# Reshaping a minibinder against a DUF2384 protein

The starting design was a 78-residue helical minibinder set against a DUF2384 domain-containing protein from Gammaproteobacteria. All structures and binding effects described here came from computer modelling, and none was measured.

Target sequence: MTRTQQILNVWGDTVAHGQSIQTAHDLIPLLRKGLPYAALERTLNAFQLSREEISVVLDLPLRTLARRKKTQRLAADESDRLYRLTRILAHAEQALGTRERAVQWLHRANQALNHATPLQLLDTDIGAEHVDQVLGRLEHGVFS

Starting binder: PFLSEEEVEREFENLFSNFESLDEFLSWLRSKRNSVNHIRFLLENAEILRRFFRRNGISDEAFRRFERELRRILREKQ

This is the structural model for those sequences.
């Protein structure tokens, strides 16, 4: 299963609305239009993230989050940040083998991340890339 | 080229820091389809890691049990 398919599984079948999504490039129009609020809610539930945690990672104040729940659609920049988050969550699940391990790993301070939790670093592109590198080393080892 | 003792210890710490216990680490290695390279690294450097474990308060007996379990997992995957 490709990373794009793993992400779509988290967000739910209705995100594509019958469109053929095969690559990450195919997601660009969906992100520009804004993802449905259900994609955020499914991500939060699937990875046991609190509203406070996802608020910080997405740079989306709790009051704005409540408003997005009413309007049922995220802004484009919020959707792009949700994509970034979901991509890393899917990689963690793959690298650690189960969603439960990925959830636990995301909340632990990690020596390779200067004792930050992986989740704390997902609010920036640079932080997300560092977390992704740790997951890549975990997945493939020192000599693979 | 071979890794120095210090490099082996650093690479082990980087890997193990993702887990809270040896049992969790072994469970992950068993469940992970492509863990053979991780297990080979650990076994090839067992003497370095034994000394490292001892310095960190882990008995030789606990390390031997860990090493035996690594060998068992490797056999299961081959």
């Amino acid at each position: 299963m490709t990373r794009t398919q793993q992400i779509l599984n988290v967000w739910g079948d209705t995100v594509a609305h019958g469109q053929s999504i095969q690559t990450a490039h195919d997601l660009i129009p969906l992100l520009r239009k804004g993802l449905p609020y259900a994609a955020l809610e499914r991500t939060l539930n699937a990875f046991q993230l609190s509203r406070e945690e996802i608020s910080v990672v997405l740079d989306l104040p709790l009051r704005t989050l409540a408003r997005r729940k009413k309007t049922q659609r995220l802004a484009a920049d919020e959707s792009d940040r949700l994509y970034r988050l979901t991509r890393i969550l899917a990689h963690a699940e793959q690298a650690l083998g189960t969603r439960e391990r990925a959830v636990q790993w995301l909340h632990r301070a990690n020596q390779a991340l200067n004792h930050a939790t992986p989740l704390q670093l997902l609010d920036t592109d640079i932080g997300a890339e560092h977390v992704d590198q740790v997951l890549g080393r975990l997945e493939h080892g020192v000599f693979s | 080229p071979f890794l120095s003792e210090e490099e082996v210890e650093r690479e082990f710490e980087n890997l193990f820091s993702n887990f809270e216990s040896l049992d969790e680490f072994l469970s992950w290695l068993r469940s992970k389809r492509n863990s053979v390279n991780h297990i080979r690294f650990l076994l090839e450097n067992a003497e370095i890691l034994r000394r490292f474990f001892r310095r960190n308060g882990i008995s030789d007996e606990a390390f031997r049990r860990f090493e035996r379990e690594l060998r068992r997992i490797l056999r299961e995957k081959q």

Below, residues numbered 95 and above belong to the target, and lower numbers to the binder. The binder's Asn18, Phe19 and Trp28 gathered around target Leu138, with Trp105 and Leu96 alongside. Glu11 formed a salt bridge with Arg137, Glu20 and Glu24 paired with Arg108, and Ser27 and Ser31 hydrogen-bonded to Arg101. Lys32 and His38 bonded to the target's backbone, while Leu3 and Phe41 rested against Phe143.

Each mutant was compared with the parent sequence, meaning the best design up to that point.

## Phe19→Tyr/Glu20→Gln

Predicted binding was much weaker with Phe19→Tyr/Glu20→Gln, and the model could not place the binder reliably. In the loop after helix 1, Phe19 had lain against Leu96 and Leu138, and Glu20 had paired with Arg108. A hydroxyl among leucines may have been costly, as may the lost charge.

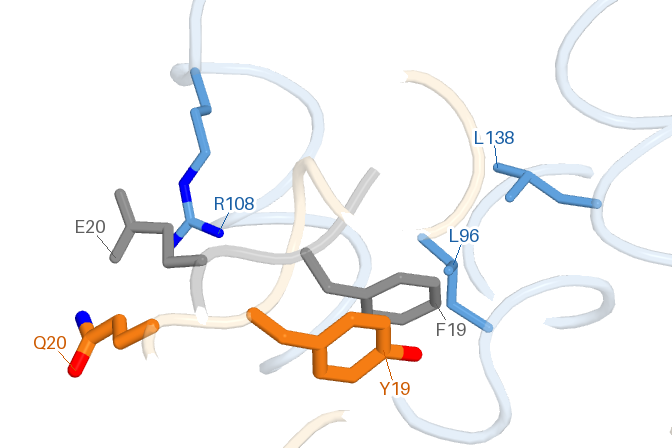
Phe19→Tyr/Glu20→Gln near Leu96, Arg108 and Leu138, with old side chains in gray, new ones in orange and target residues in blue. Dashes in these pictures mark polar contacts in a single prediction; a bond that most other predictions lack is treated as absent in the text.

## Asn37→Gly/His38→Phe

The helix 3 pair Asn37→Gly/His38→Phe was predicted to improve binding, and this mutant became the parent sequence. Asn37 had lacked a steady partner, and Gly37 only grazed Phe143. Phe38 gave up histidine's hydrogen bond to the Leu138 backbone and lightly touched Arg137 and Leu138, while Lys32 gained a bond to that backbone. These modest changes did not clearly explain the gain.

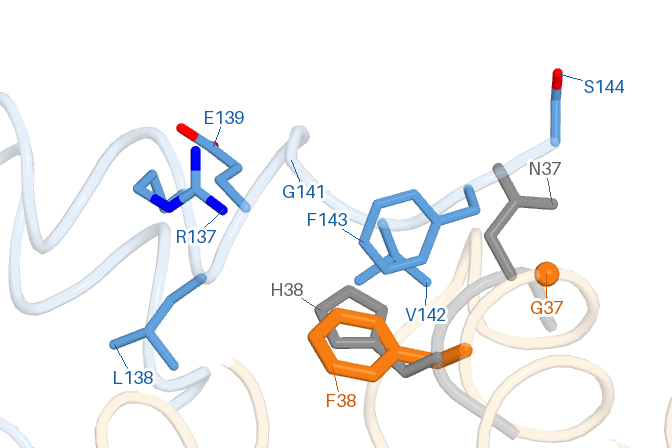
Asn37→Gly/His38→Phe beside the target stretch from Arg137 to Ser144.

## Glu11→Gln/Ser31→Arg

Glu11→Gln/Ser31→Arg greatly weakened predicted binding. In helix 1, Gln11 lost the salt bridge to Arg137. In helix 2, Arg31 put a positive charge near Arg101, where serine had made a hydrogen bond. Both replacements probably suited this arginine-rich surface poorly.

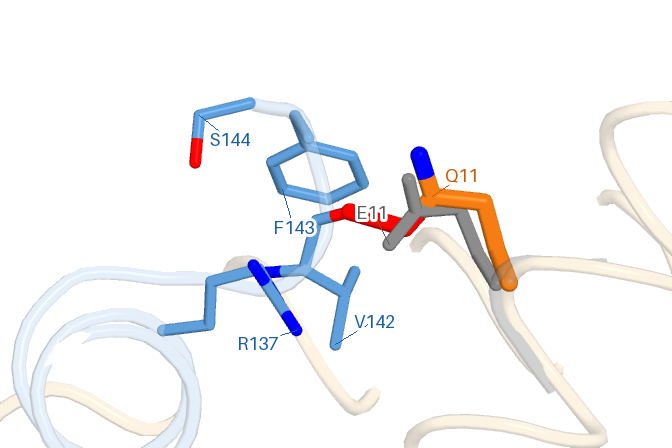
Glu11→Gln with target Arg137, Val142 and Phe143.

## Asn18→Phe/Ser27→Tyr

With Asn18→Phe/Ser27→Tyr, predicted binding was far weaker. Phe18, in helix 1, traded hydrogen bonds to Trp105 and Asn110 for wider nonpolar contact, including Leu96, Val134 and Leu135. Tyr27, in helix 2, lost serine's bond to Arg101 and hardly reached it. Either change could have been responsible.

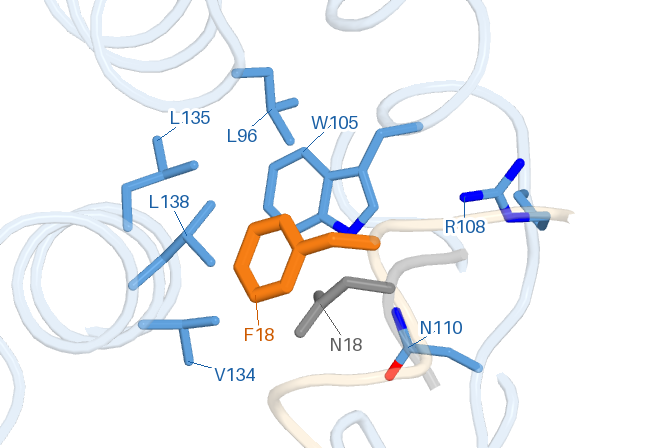
Asn18→Phe among target Leu96, Trp105, Asn110, Val134 and Leu138.

## Trp28→Phe/Phe38→Tyr

Trp28→Phe/Phe38→Tyr was predicted to impair binding severely. Phe28, in helix 2, still met Leu96 and Leu138 but lacked the indole NH that had bonded to the Ala95 backbone. Tyr38 lay against Val142 and Phe143, and the Glu11–Arg137 and Lys32–Leu138 links disappeared. Keeping both positions aromatic was apparently not enough.

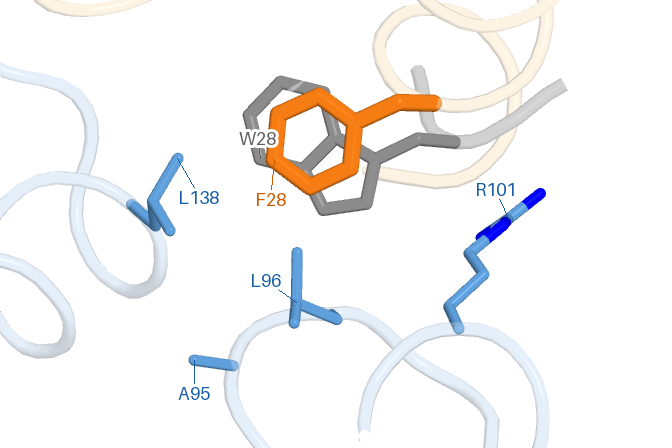
Trp28→Phe beside target Ala95, Leu96 and Leu138.

## Gly37→Met/Phe41→Met

Predicted binding was essentially unchanged by Gly37→Met/Phe41→Met, so the parent sequence stayed. Met37 found no lasting partner. Met41, further along helix 3, preserved the contact with Phe143 and added Val142, suggesting that a flexible nonpolar chain could stand in for the ring.

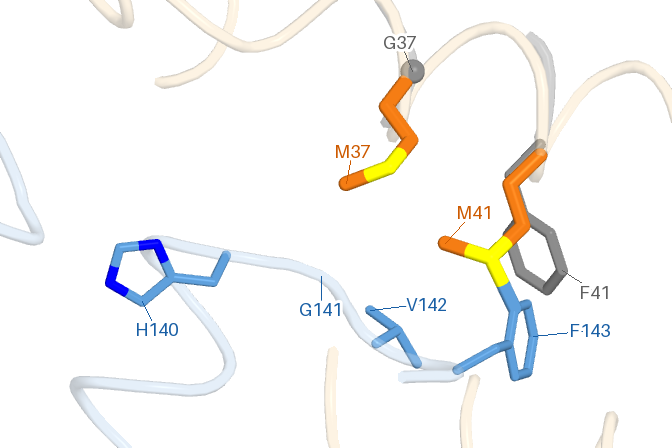
Gly37→Met/Phe41→Met near target Val142 and Phe143.

## Glu20→Ala/Ser31→Glu

Glu20→Ala/Ser31→Glu gave stronger predicted binding and was carried forward. Ala20 surrendered the salt bridge to Arg108, while Glu31 replaced a hydrogen bond to Arg101 with a salt bridge, and Ser27 let go of that arginine. The new charge pair plausibly outweighed the old one, though neither replacement was tested alone. The result also pointed toward Tyr19 as the likelier problem in the first mutant.

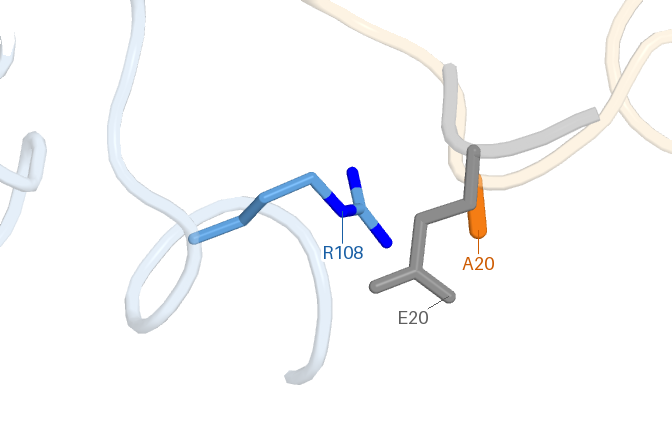
Glu20→Ala next to target Arg108.

## Asn18→Phe/Ser27→Asp

Asn18→Phe/Ser27→Asp left predicted binding about level and was not adopted. Phe18 again exchanged its side-chain hydrogen bonds for broader nonpolar contact, and Asp27, like the serine, only brushed Arg101. Phenylalanine could therefore be accommodated at 18. That cast suspicion on Tyr27 in the earlier pairing, although the parent sequence had since changed.

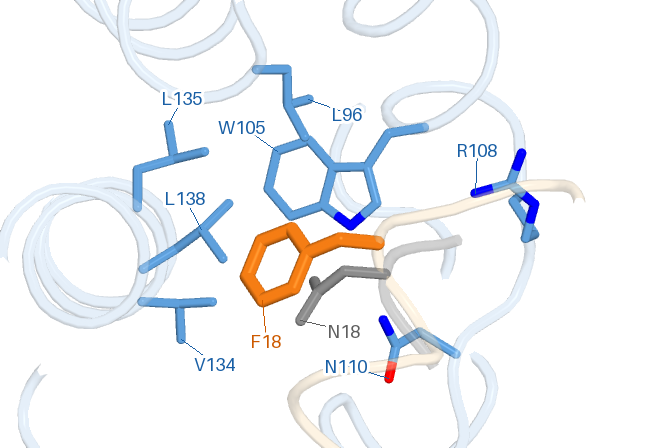
Asn18→Phe with target Leu96, Trp105, Asn110, Val134 and Leu138.

## Phe19→Ile/Lys32→Tyr

Binding was predicted to be much weaker for Phe19→Ile/Lys32→Tyr, and no dependable binding arrangement emerged. Branched isoleucine may have fitted Leu96 and Leu138 less well than the flat ring. Tyrosine also removed the amine with which Lys32, in the loop after helix 2, had bonded to the backbone of Leu138 and Glu139.

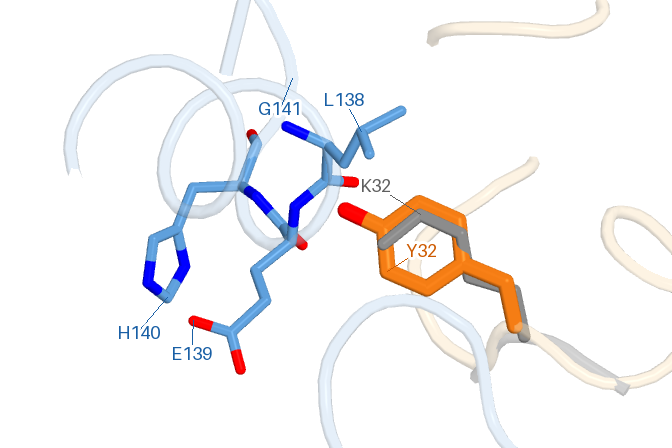
Lys32→Tyr, overlaid on the parent's pose, near target Leu138 and Glu139.

## Trp28→Glu/Lys32→Asn

Trp28→Glu/Lys32→Asn sharply reduced predicted binding and left the binder's placement uncertain. Glutamate introduced a charge where tryptophan had covered Leu96 and Leu138, probably a poor match for leucines. Asparagine may have been too short to reach the backbone groups that lysine had engaged.

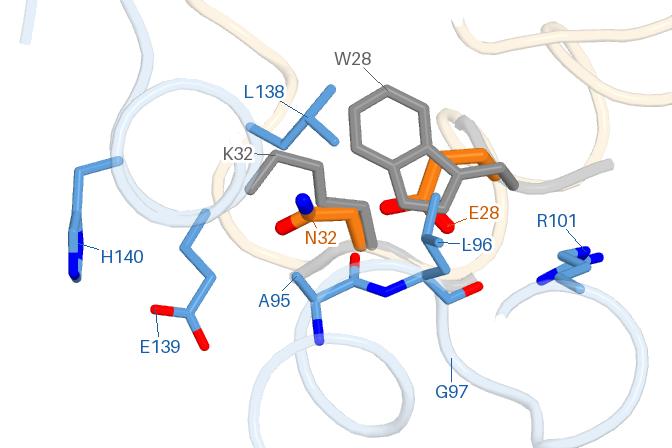
Trp28→Glu/Lys32→Asn, overlaid on the parent's pose, near target Ala95, Leu96, Leu138 and Glu139.

## Leu15→Tyr/Phe38→Ile

Predicted binding was weaker with Leu15→Tyr/Phe38→Ile. In helix 1, Leu15 had only skimmed Leu138, whereas Tyr15 leaned on Leu138 and Val142 and bonded to the Val142 backbone. Phe38 had by now settled against Leu138 and Gly141, but Ile38 held no steady contact. Asn14 also lost Ala112, so the tyrosine's gains may have been offset elsewhere.

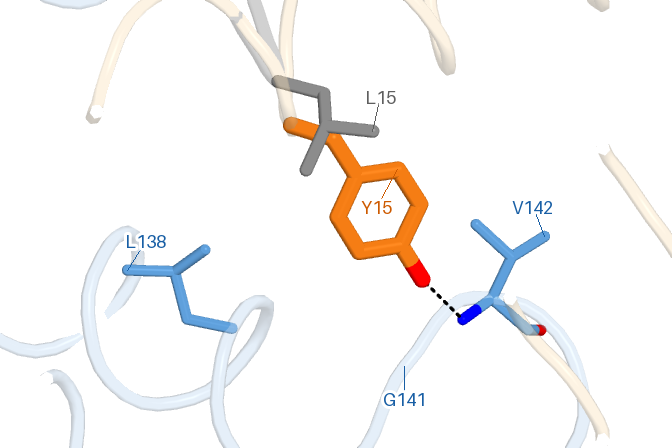
Leu15→Tyr beside target Leu138, Gly141 and Val142.

## Glu13→Trp/Phe38→Tyr

Glu13→Trp/Phe38→Tyr was predicted to impair binding substantially. Trp13, in helix 1, formed a hydrogen bond with Gln111, which glutamate had scarcely touched. Tyr38 moved from Leu138 and Gly141 to Val142, the binder shifted, and Lys32 lost its bond to Leu138. That bond had vanished in both Tyr38 mutants, hinting that the hydroxyl disturbed this region.

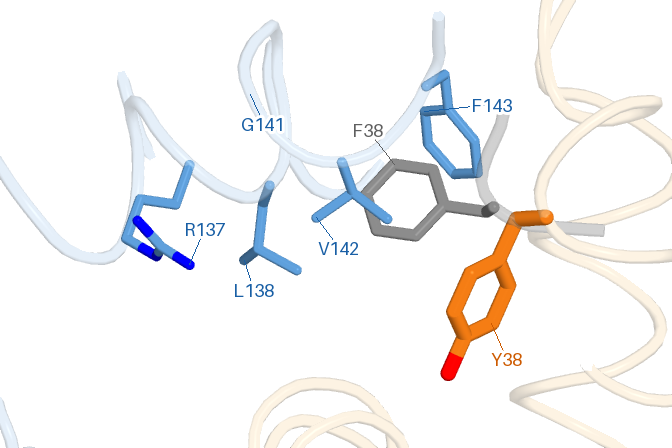
Phe38→Tyr near target Leu138, Gly141 and Val142.

## Asn18→Val/Phe38→Leu

A large drop in predicted binding followed Asn18→Val/Phe38→Leu. Val18 stayed against Trp105 and Leu138 but lost the side-chain hydrogen bonds, without the extra reach that phenylalanine had offered. Leu38 left Leu138 and Gly141 for Phe143. Either replacement may have loosened the fit.

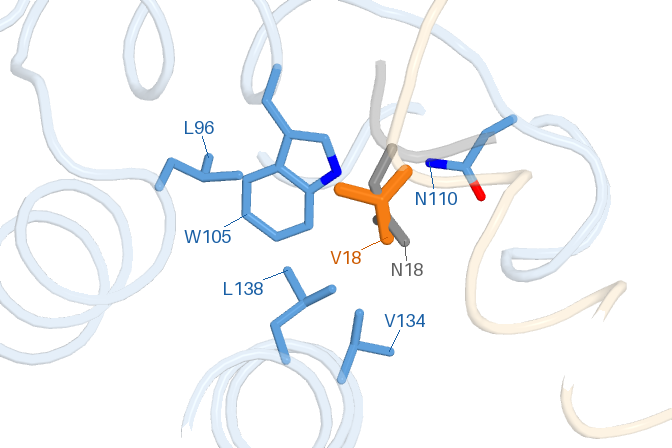
Asn18→Val among target Trp105, Asn110 and Leu138.

## Ser27→Glu/Phe38→Ser

Ser27→Glu/Phe38→Ser made little difference to predicted binding, and the parent sequence was retained. Glu27 formed a salt bridge with Arg101, while Ser38 kept only faint contact with Gly141, Val142 and Phe143. The charge pair may have compensated for the missing ring, or position 38 may simply have tolerated a small residue.

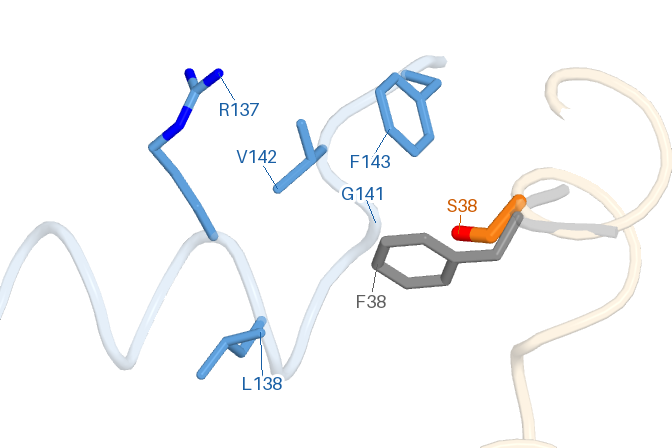
Phe38→Ser beside target Leu138, Gly141, Val142 and Phe143.

## Asn18→Trp/Glu24→Thr

For Asn18→Trp/Glu24→Thr, predicted binding was much weaker. Trp18 reached Leu113, Pro118 and Val134 but lost asparagine's hydrogen bonds, and both it and Phe19 came away from Leu138. The bulky indole may have displaced this part of the binder. Thr24 removed a helix 2 charge that had been only loosely near Arg101 and Arg108.

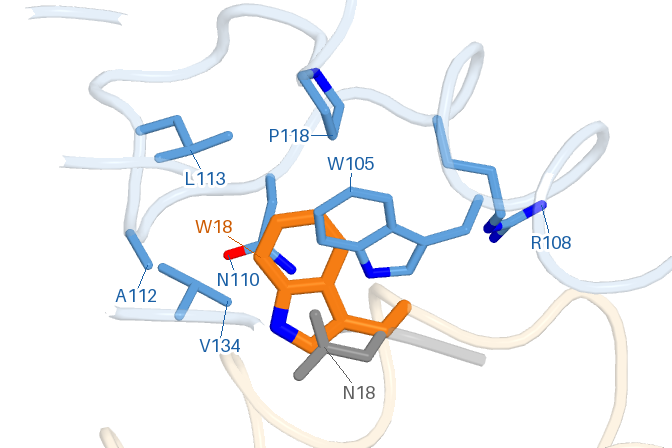
Asn18→Trp with target Trp105, Asn110, Leu113, Pro118 and Val134.

## Glu13→Phe/Phe52→Tyr

Predicted binding was stronger with Glu13→Phe/Phe52→Tyr, which became the new parent sequence. Phe13 lay across Gln111 and Ala112, where glutamate had made little contact. Ser17 gained a backbone hydrogen bond to Asn110 in place of its bond to Gln111, and Ser27 rejoined Arg101. Position 52, in helix 3, had no steady target contact before or after. Phe13 was thus the more direct explanation, but an indirect contribution from Tyr52 remained possible.

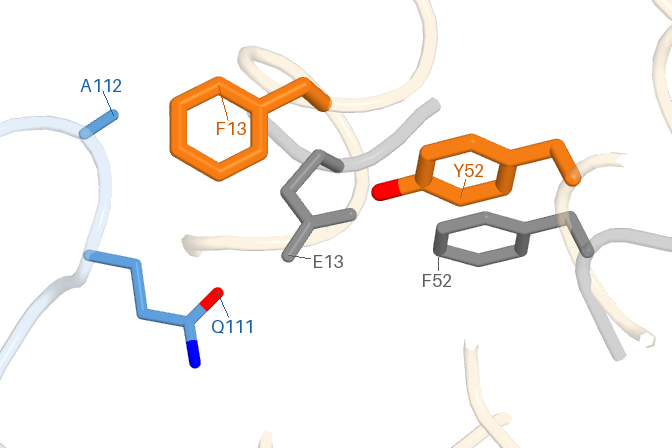
Glu13→Phe/Phe52→Tyr, with target Gln111 and Ala112.

## Phe19→Gln/Gly37→Val

Phe19→Gln/Gly37→Val was predicted to weaken binding greatly, and the model settled on no reliable complex. Glutamine offered a polar amide to Leu96 and Leu138, and valine added bulk near Phe143. Every mutant lacking Phe19 had lost a well-defined pose, which suggested that this ring anchored the binder, although each carried a second replacement.

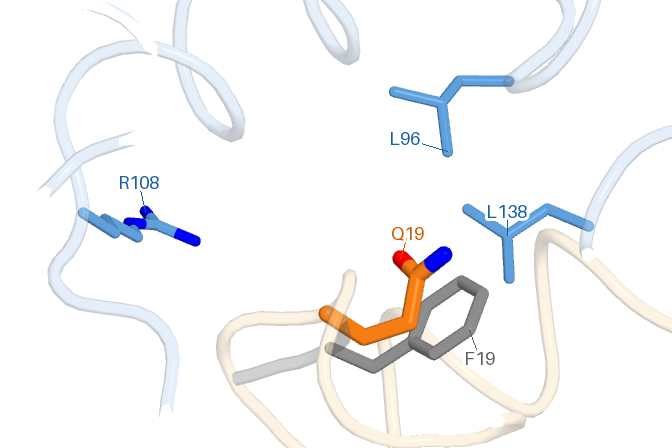
Phe19→Gln near target Leu96, Arg108 and Leu138.

## Ala20→Tyr/Phe38→Val

Ala20→Tyr/Phe38→Val produced far weaker predicted binding. Tyr20 added Gln104 to the existing contact with Arg108. Val38, however, only grazed Phe143, whereas the ring had spanned Leu138, Gly141 and Phe143. Phe13 also lost Ala112 and Ser17 lost Asn110, so the cost may have been spread across the interface.

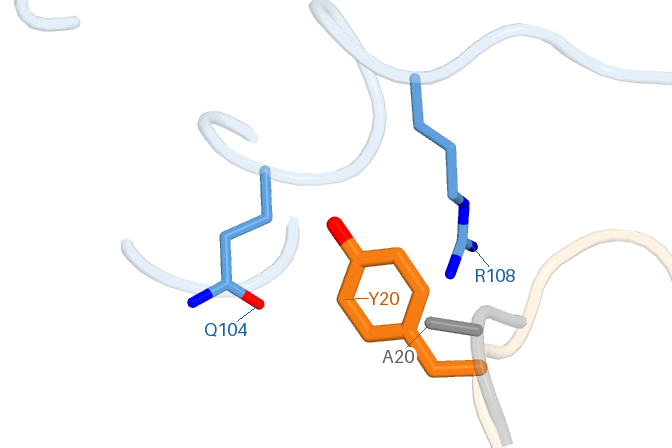
Ala20→Tyr beside target Gln104 and Arg108.

## Asn18→His/Lys32→Val

Predicted binding fell steeply with Asn18→His/Lys32→Val. His18 reproduced asparagine's contacts, including the hydrogen bonds to Trp105 and Asn110. Val32 could not bond to the backbone of Leu138 and Glu139 and lost steady contact altogether. This made the missing lysine the more obvious suspect, though histidine may have contributed to Phe19 leaving Leu138 and Phe13 leaving Ala112.

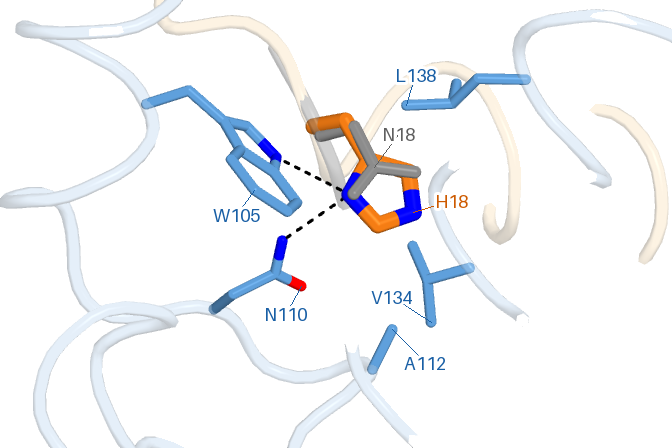
Asn18→His among target Trp105, Asn110 and Leu138.

## The resulting design

The best design carried Glu13→Phe/Glu20→Ala/Ser31→Glu/Asn37→Gly/His38→Phe/Phe52→Tyr. Its predicted binding was much stronger than that of the starting design, and its interface was modelled with confidence.

Final binder: PFLSEEEVEREFFNLFSNFASLDEFLSWLREKRNSVGFIRFLLENAEILRRYFRRNGISDEAFRRFERELRRILREKQ

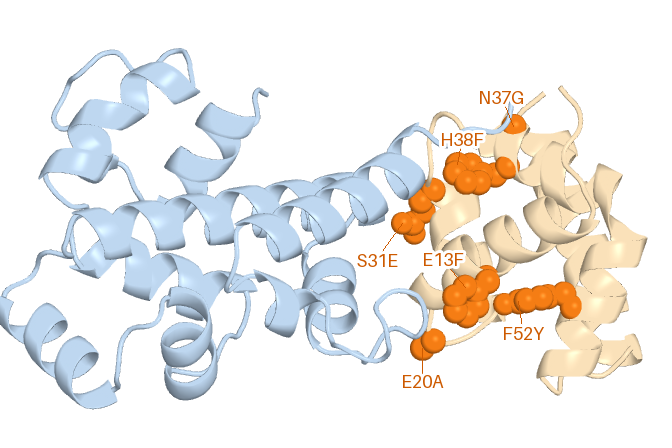
The final complex, with the target in pale blue, the binder in pale orange and side chains that differ from the start as orange spheres.

## What the target asks of a binder

Because replacements came in pairs, these preferences are inferences. The predictions favored a nonpolar centre, with Phe19 and Trp28 covering target Leu96 and Leu138 and the indole bonding to the Ala95 backbone. Around it, they favored Asn18 bonding to Trp105 and Asn110, and Lys32 reaching the backbone of Leu138 and Glu139. Phenylalanine was tolerated at 18 in one pairing.

The target's arginines were best met by acidic side chains: Glu11 for Arg137, Glu31 for Arg101 and Glu24 for Arg108. Alanine sufficed at 20, and position 27 accepted serine or an acid. At the edges, the predictions favored Phe13 against Gln111 and Ala112, Phe38 against Leu138, Gly141 and Phe143, and phenylalanine or methionine at 41.

They argued against replacing Phe19, Trp28 or Lys32, and against placing a positive charge beside Arg101. Valine, histidine or tryptophan at 18, and tyrosine or branched aliphatic residues at 38, appeared only in mutants with weaker predicted binding. Added contacts often failed to help when established ones were lost along with them.